Designing a nanobody against an Aeromonas ANR family regulator

The target is an ANR family transcriptional regulator from Aeromonas, and the sequence used here may be one domain of it. The site is a helical surface where aromatic side chains lie among charged ones. The binder is a 119-residue nanobody, numbered sequentially along its chain rather than by an antibody scheme. All the structures and binding effects below come from computation, and none has been measured.

Target sequence: MRKPFNPKGFAALSQRAIRHEENGEWLKGAQVWKLAIRAAKTSSEWFTANARRDFCLRNIPTVSTTQQEAV

Starting nanobody: QVQLVESGGGLVQPGGSLRLSCAASGSISSLNAVGWYRQAPGEQRESVASMFASGITNYADSVKGRFTISRDNAKNTVALQMNSLKPEDTAVYYCHAIRLRVGGWTLYWGQGTQVTVSS

The predicted pose of the binder on its target:
Amino acid sequence: MRKPFNPKGFAALSQRAIRHEENGEWLKGAQVWKLAIRAAKTSSEWFTANARRDFCLRNIPTVSTTQQEAV
Amino acid sequence: QVQLVESGGGLVQPGGSLRLSCAASGSISSLNAVGWYRQAPGEQRESVASMFASGITNYADSVKGRFTISRDNAKNTVALQMNSLKPEDTAVYYCHAIRLRVGGWTLYWGQGTQVTVSS
Repeated sequence: MRKPFNPKGFAALSQRAIRHEENGEWLKGAQVWKLAIRAAKTSSEWFTANARRDFCLRNIPTVSTTQQEAV
Repeated sequence: QVQLVESGGGLVQPGGSLRLSCAASGSISSLNAVGWYRQAPGEQRESVASMFASGITNYADSVKGRFTISRDNAKNTVALQMNSLKPEDTAVYYCHAIRLRVGGWTLYWGQGTQVTVSS
């Protein structure tokens, strides 16, 4: 049975988020992974999307995250 | 290369407790997520508990309030504390993890440990 393409479905959102990762667009990737998490229908999809969102967020340069602390 | 080895399974009475441990041969701090799955005979594997690098955790509805996932980076282990065990918790429990890279990932699975909840 053929299913219509769903641009808001998990597969489409995952592909968009991965493109952002490949382009180094970490904030955009994290934002799209958040949408993918909400679209996930299985625990495996949920697990992967959350791990990838966390991966994106940890790769964003920030003053508090990437700056060496003065001690 | 990360290898995962589970321990702590066994036979326990309903209402009892067990603590599962998953020892990693590589650094668990390099893993993007860790967790526990279980599989009863004739069933598909189901997620039980997950922990992400951020510290966020998630649990299956059937185990919320009874199970707690934790990580000990110094011991390089992941644990699952299982309280108020029920016969329906009987399964093989697997430690698993994912390491992410741009454009790819690697999944790691342990060999599994049997948990049996019976009188």

At the outset, the nanobody's A33, S50, H96 and I98 gather around the target's F47. Its CDR2 loop lies along the target's W46, N50, D54 and R58, while CDR3 reaches the target's E22, W26, R52 and F55. Each step makes one or more substitutions in the working design, meaning the best one so far, and is judged against it.

The first step is N32Y/L100A/V102E. The binder's N32, in CDR1, only grazes the target's D54 and F55. In CDR3, L100 rests against the target's A51, R52 and F55, and V102 against E22, W26 and F55. Predicted affinity falls sharply, and the model cannot place the variant with confidence. Shortening the leucine and putting an acid near the target's E22 could both be costly, but the effects cannot be separated.

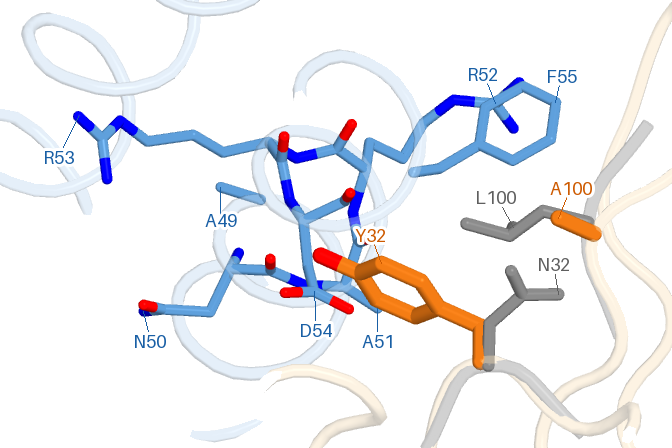
N32Y and L100A laid onto the earlier design's pose near the target's A51, R52, D54 and F55, with old side chains gray, new ones orange and target residues blue. Dashes in these pictures mark polar contacts in a single prediction; the discussion ignores those that don't recur across predictions.

G104I changes a CDR3 glycine whose backbone hydrogen-bonds to the target's R52. The result is a poorer predicted binder. The hydrogen bond survives, so the contacts do not explain the loss. A bulky, branched hydrophobic side chain may simply sit badly in this part of the loop.

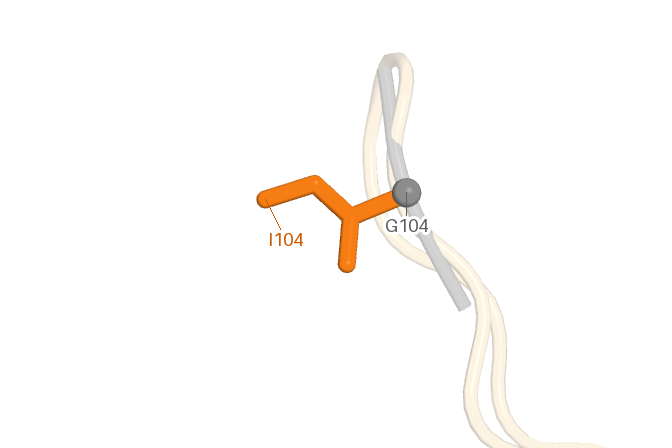
G104I, with no target residue close enough to be drawn.

F52W enlarges a CDR2 aromatic that lies against the target's W46, F47, N50 and A51. This is predicted to impair binding. No reliable pose emerges, though one possible reading is that the larger ring has too little room against the helix.

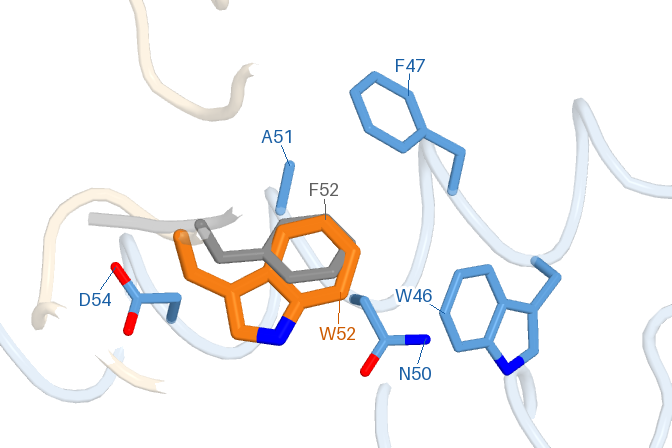
F52W beside the target's W46, F47, N50, A51 and D54.

F52M/A53L/S54Q rewrites that same phenylalanine and its CDR2 neighbors. The binder's A53 touches the target's R58, and S54 hydrogen-bonds to the target's D54 through both backbone and side chain. By the model, the variant is less likely to bind. Its position on the target is uncertain. Longer side chains at 53 and 54 might push the loop away from the aspartate, although the methionine could also be responsible.

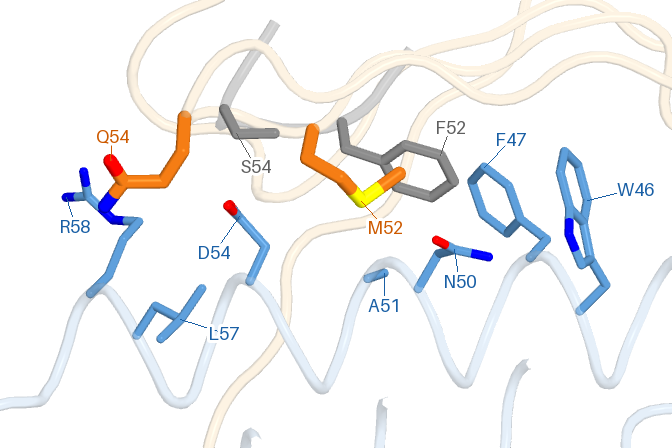
F52M and S54Q near the target's W46, F47, N50, D54 and R58.

S54Y changes only the serine that hydrogen-bonds to the target's D54. Predicted binding is weaker, and the complex is not confidently modelled. Tyrosine also has a hydroxyl, but holds it much farther from the backbone, so it probably cannot reproduce serine's short reach to the carboxylate.

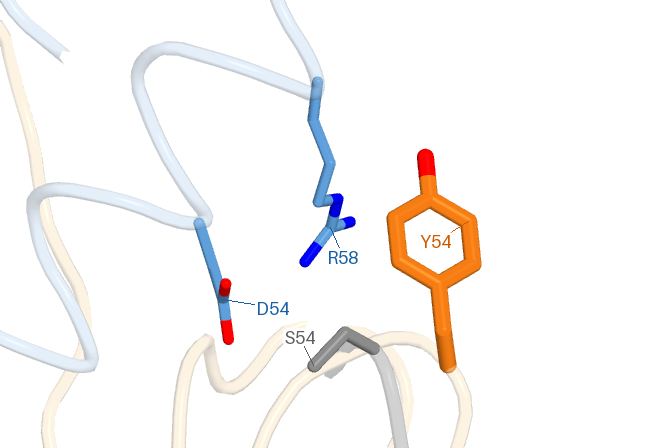
S54Y with the target's D54 and R58.

At the start of CDR2, S50Q replaces a small residue that sits against the target's F47. Predicted affinity falls. There is no dependable pose to inspect, but a longer polar side chain may crowd the space that the target's ring occupies.

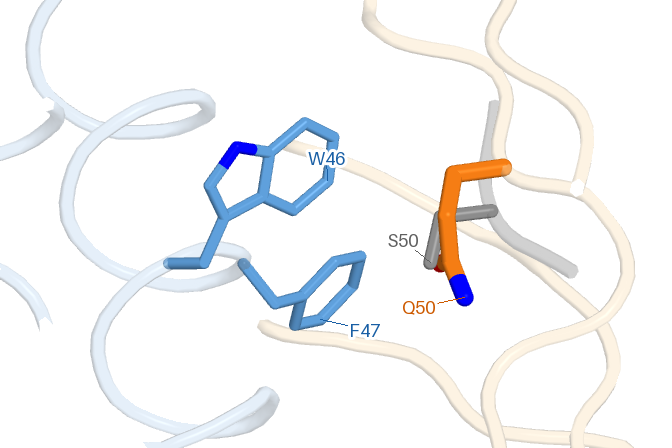
S50Q next to the target's W46 and F47.

A53Q/L100W/G103D spans two loops. The binder's A53 meets the target's R58, L100 meets A51, R52 and F55, and G103 brushes E21, E22 and R52. Together the substitutions are predicted to impair binding, and they leave the pose unresolved. Extra bulk at 53 or 100 is a plausible cause, as is an aspartate close to the target's glutamates. The working design is still the starting sequence.

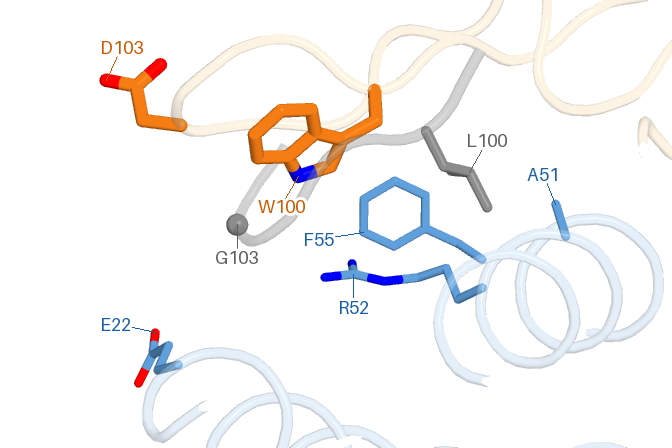
L100W and G103D among the target's E22, A51, R52 and F55.

F52L/V102P/W105E also involves both loops. The binder's F52 lies on the target's W46, F47, N50 and A51, V102 lies on E22, W26 and F55, and W105 makes only glancing contact with R52. Predicted affinity rises sharply, and this becomes the working design.

The binder's L52 now touches the target's N50, A51 and D54. P102 keeps contact with the target's W26 and F55 and trades E22 for E21, while E105 forms a salt bridge with the target's R52. New backbone hydrogen bonds also appear, from the binder's S47 to the target's S43, from A53 to D54, and from G103 to E21. Proline may steady the loop, glutamate complements the arginine's charge, and leucine may let CDR2 settle closer. This step alone cannot divide the credit among them.

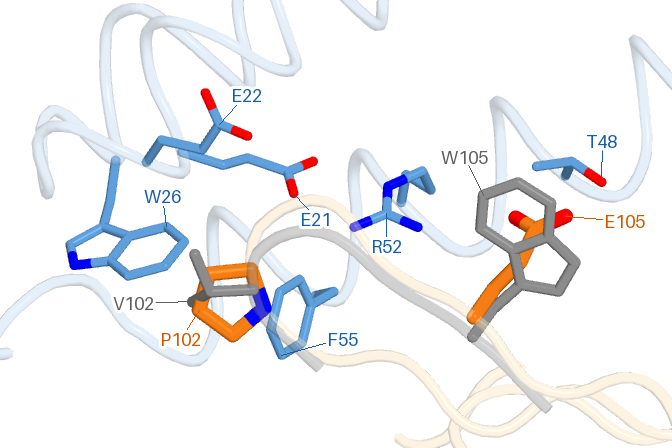
V102P and W105E with the target's E21, E22, W26, R52 and F55.

A53Y alters an alanine that now both touches the target's R58 and hydrogen-bonds to D54 through its backbone. The variant is a poorer predicted binder. Tyrosine keeps the R58 contact but loses the hydrogen bond, suggesting that the ring shifts the backbone out of position.

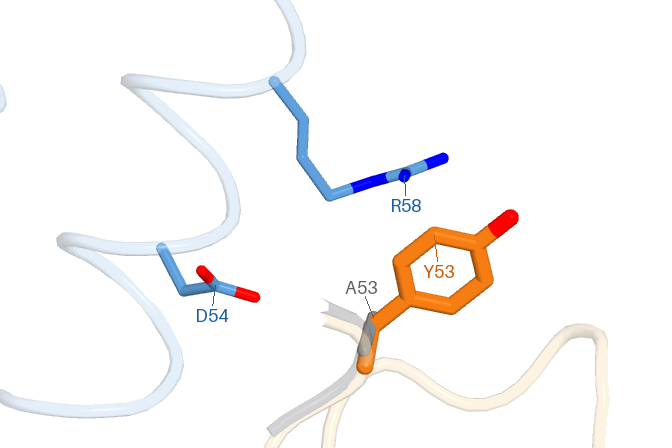
A53Y beside the target's D54 and R58.

A53S adds just a hydroxyl to the same alanine, next to the target's D54 and R58. Predicted binding weakens. The serine does hydrogen-bond to D54, but the R58 contact disappears, along with the backbone bonds from binder positions 53 and 54 to D54. Size alone is therefore unlikely to be the issue here, and the new bond seems a poor exchange for the arrangement that alanine supports.

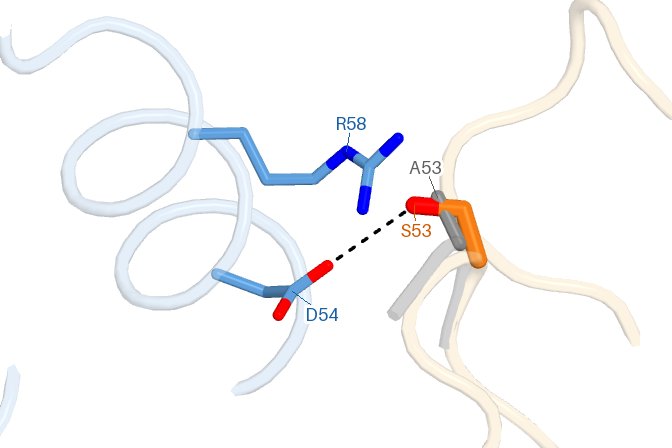
A53S beside the target's D54 and R58.

In N32R/L100I/R101N, the binder's N32 starts at the fringe of the target's D54 and F55, L100 is seated on A51, R52 and F55, and the backbone of R101 hydrogen-bonds to R52. The model makes this variant far less likely to bind and offers no trustworthy pose. Isoleucine branches closer to the backbone than leucine and may fit differently, but either of the other substitutions could account for the drop.

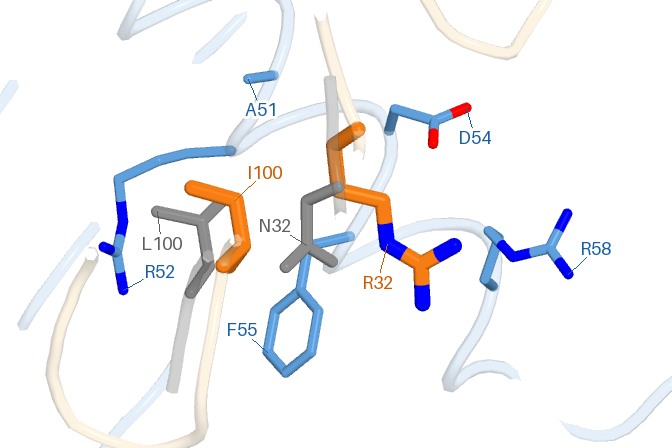
L100I and N32R near the target's A51, R52, D54, F55 and R58.

H96I/L100W/P102Y changes CDR3 residues that all lie against target aromatics. The binder's H96 contacts F47, L100 contacts F55 along with A51 and R52, and P102 contacts W26 and F55 along with E21. Predicted binding is much weaker, with no well-defined placement. Large rings at 100 and 102 may overfill the space around the target's F55, and losing the proline or histidine may add to the cost.

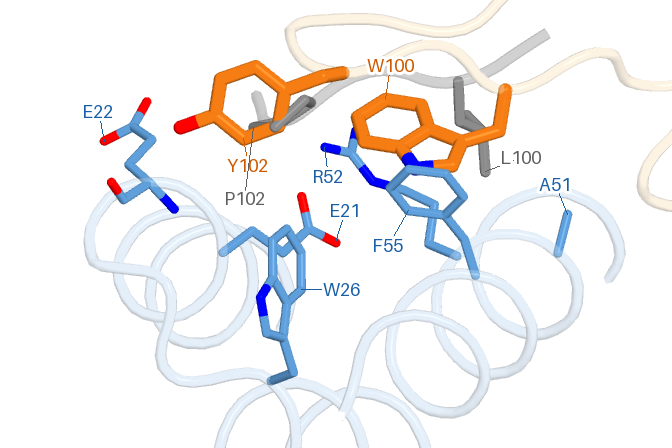
P102Y and L100W among the target's E21, E22, W26, R52 and F55.

L52F restores the original phenylalanine in place of the leucine touching the target's N50, A51 and D54. Predicted affinity falls. The ring keeps all of those contacts and regains W46 and F47, so the contacts do not explain the result. This reversal does isolate position 52: alongside P102 and E105, the model prefers leucine. Since tryptophan also fared poorly earlier, a compact aliphatic shape may suit this spot better than a ring.

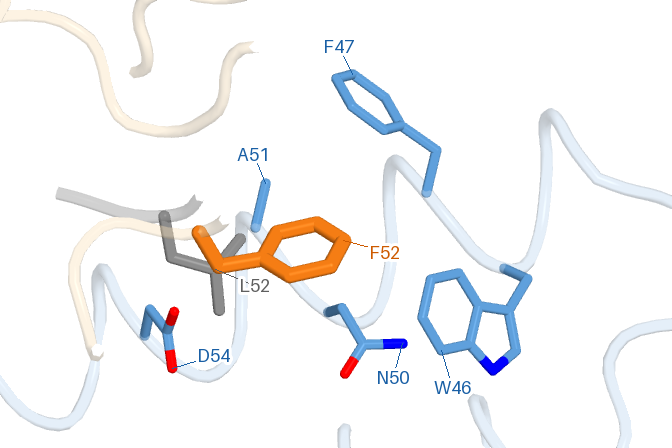
L52F against the target's W46, F47, N50, A51 and D54.

N58L replaces an asparagine in CDR2 that leans on the target's W46. It is predicted to improve binding and joins the working design. The leucine touches both W46 and N50 on the target, while the binder's L52 gives up its own contact with N50. Leucine is close to asparagine in size but nonpolar, which probably makes it a better cover for the tryptophan ring.

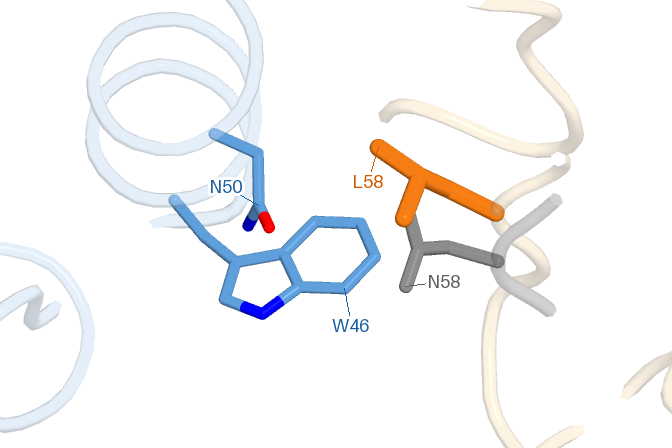
N58L with the target's W46 and N50.

A53R returns to the alanine that touches the target's R58 and bonds through its backbone to D54. By the model, the variant is less likely to bind. The arginine still contacts R58, but brings like charges close together and loses the backbone bond. Repulsion may contribute, though the disrupted bond to D54 is what it shares with the tyrosine and serine variants.

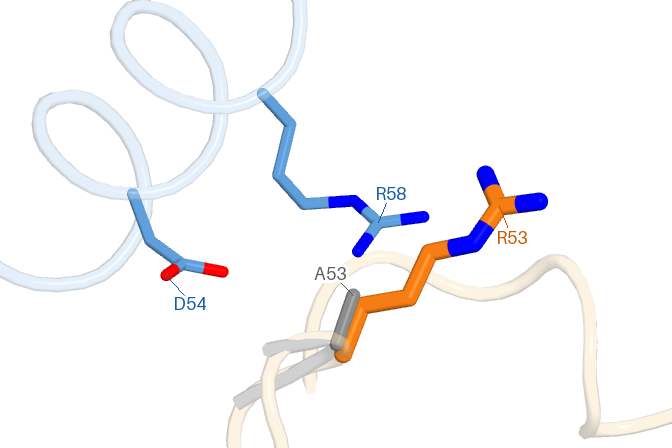
A53R near the target's D54 and R58.

G104D puts an acid in place of the glycine whose backbone bonds to the target's R52. Predicted affinity is about the same, and the working design keeps its glycine. The backbone bond remains, with no new salt bridge. Glycine is thus not strictly required, and a short polar side chain may be easier to accommodate than isoleucine, though that was tried in an earlier design.

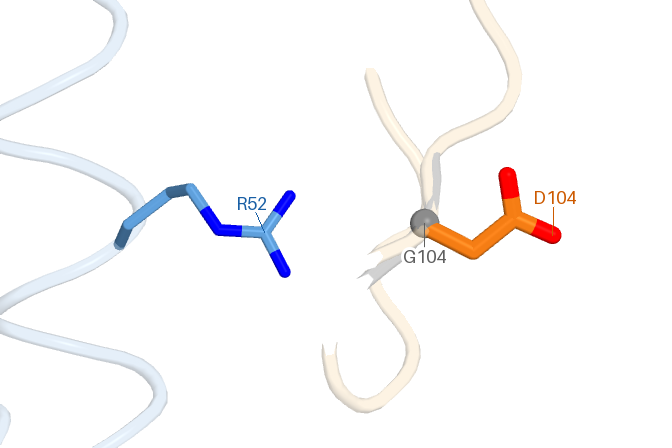
G104D beside the target's R52.

The best design overall carries F52L/N58L/V102P/W105E. It is a far better predicted binder than the starting nanobody, and its interface is modelled with confidence.

Final nanobody: QVQLVESGGGLVQPGGSLRLSCAASGSISSLNAVGWYRQAPGEQRESVASMLASGITLYADSVKGRFTISRDNAKNTVALQMNSLKPEDTAVYYCHAIRLRPGGETLYWGQGTQVTVSS

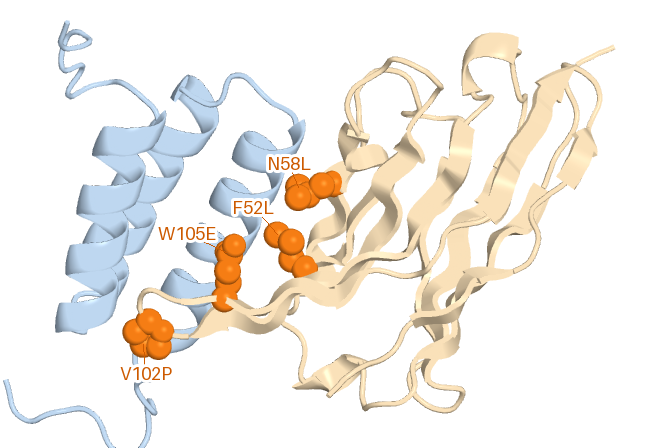
The whole final complex, with the target pale blue, the binder pale orange and the side chains that differ from the start as orange spheres.

For this target, the predictions favor compact nonpolar side chains on the aromatic patches. The binder's L58 covers the target's W46, L52 sits by A51, and L100 and P102 share F55, with the proline also reaching W26. The target's F47 is enclosed by the binder's A33, Y37, S50, H96 and I98. The charged residues are met largely by backbone hydrogen bonds: the binder's A53 and S54 hold the target's D54, helped by the serine hydroxyl, G103 holds E21, and R101 and G104 hold R52, where E105 adds a salt bridge. The support for L100, P102 and E105 comes only from combined substitutions, so it is less direct than that for the leucines at 52 and 58.

The predictions disfavor aromatic rings at binder positions 52, 53 and 54, glutamine at 50, isoleucine at 104, and a positive charge facing the target's R58. Above all, they favor keeping alanine and serine at 53 and 54, where even a small change can disturb the loop's modelled hold on the target's D54.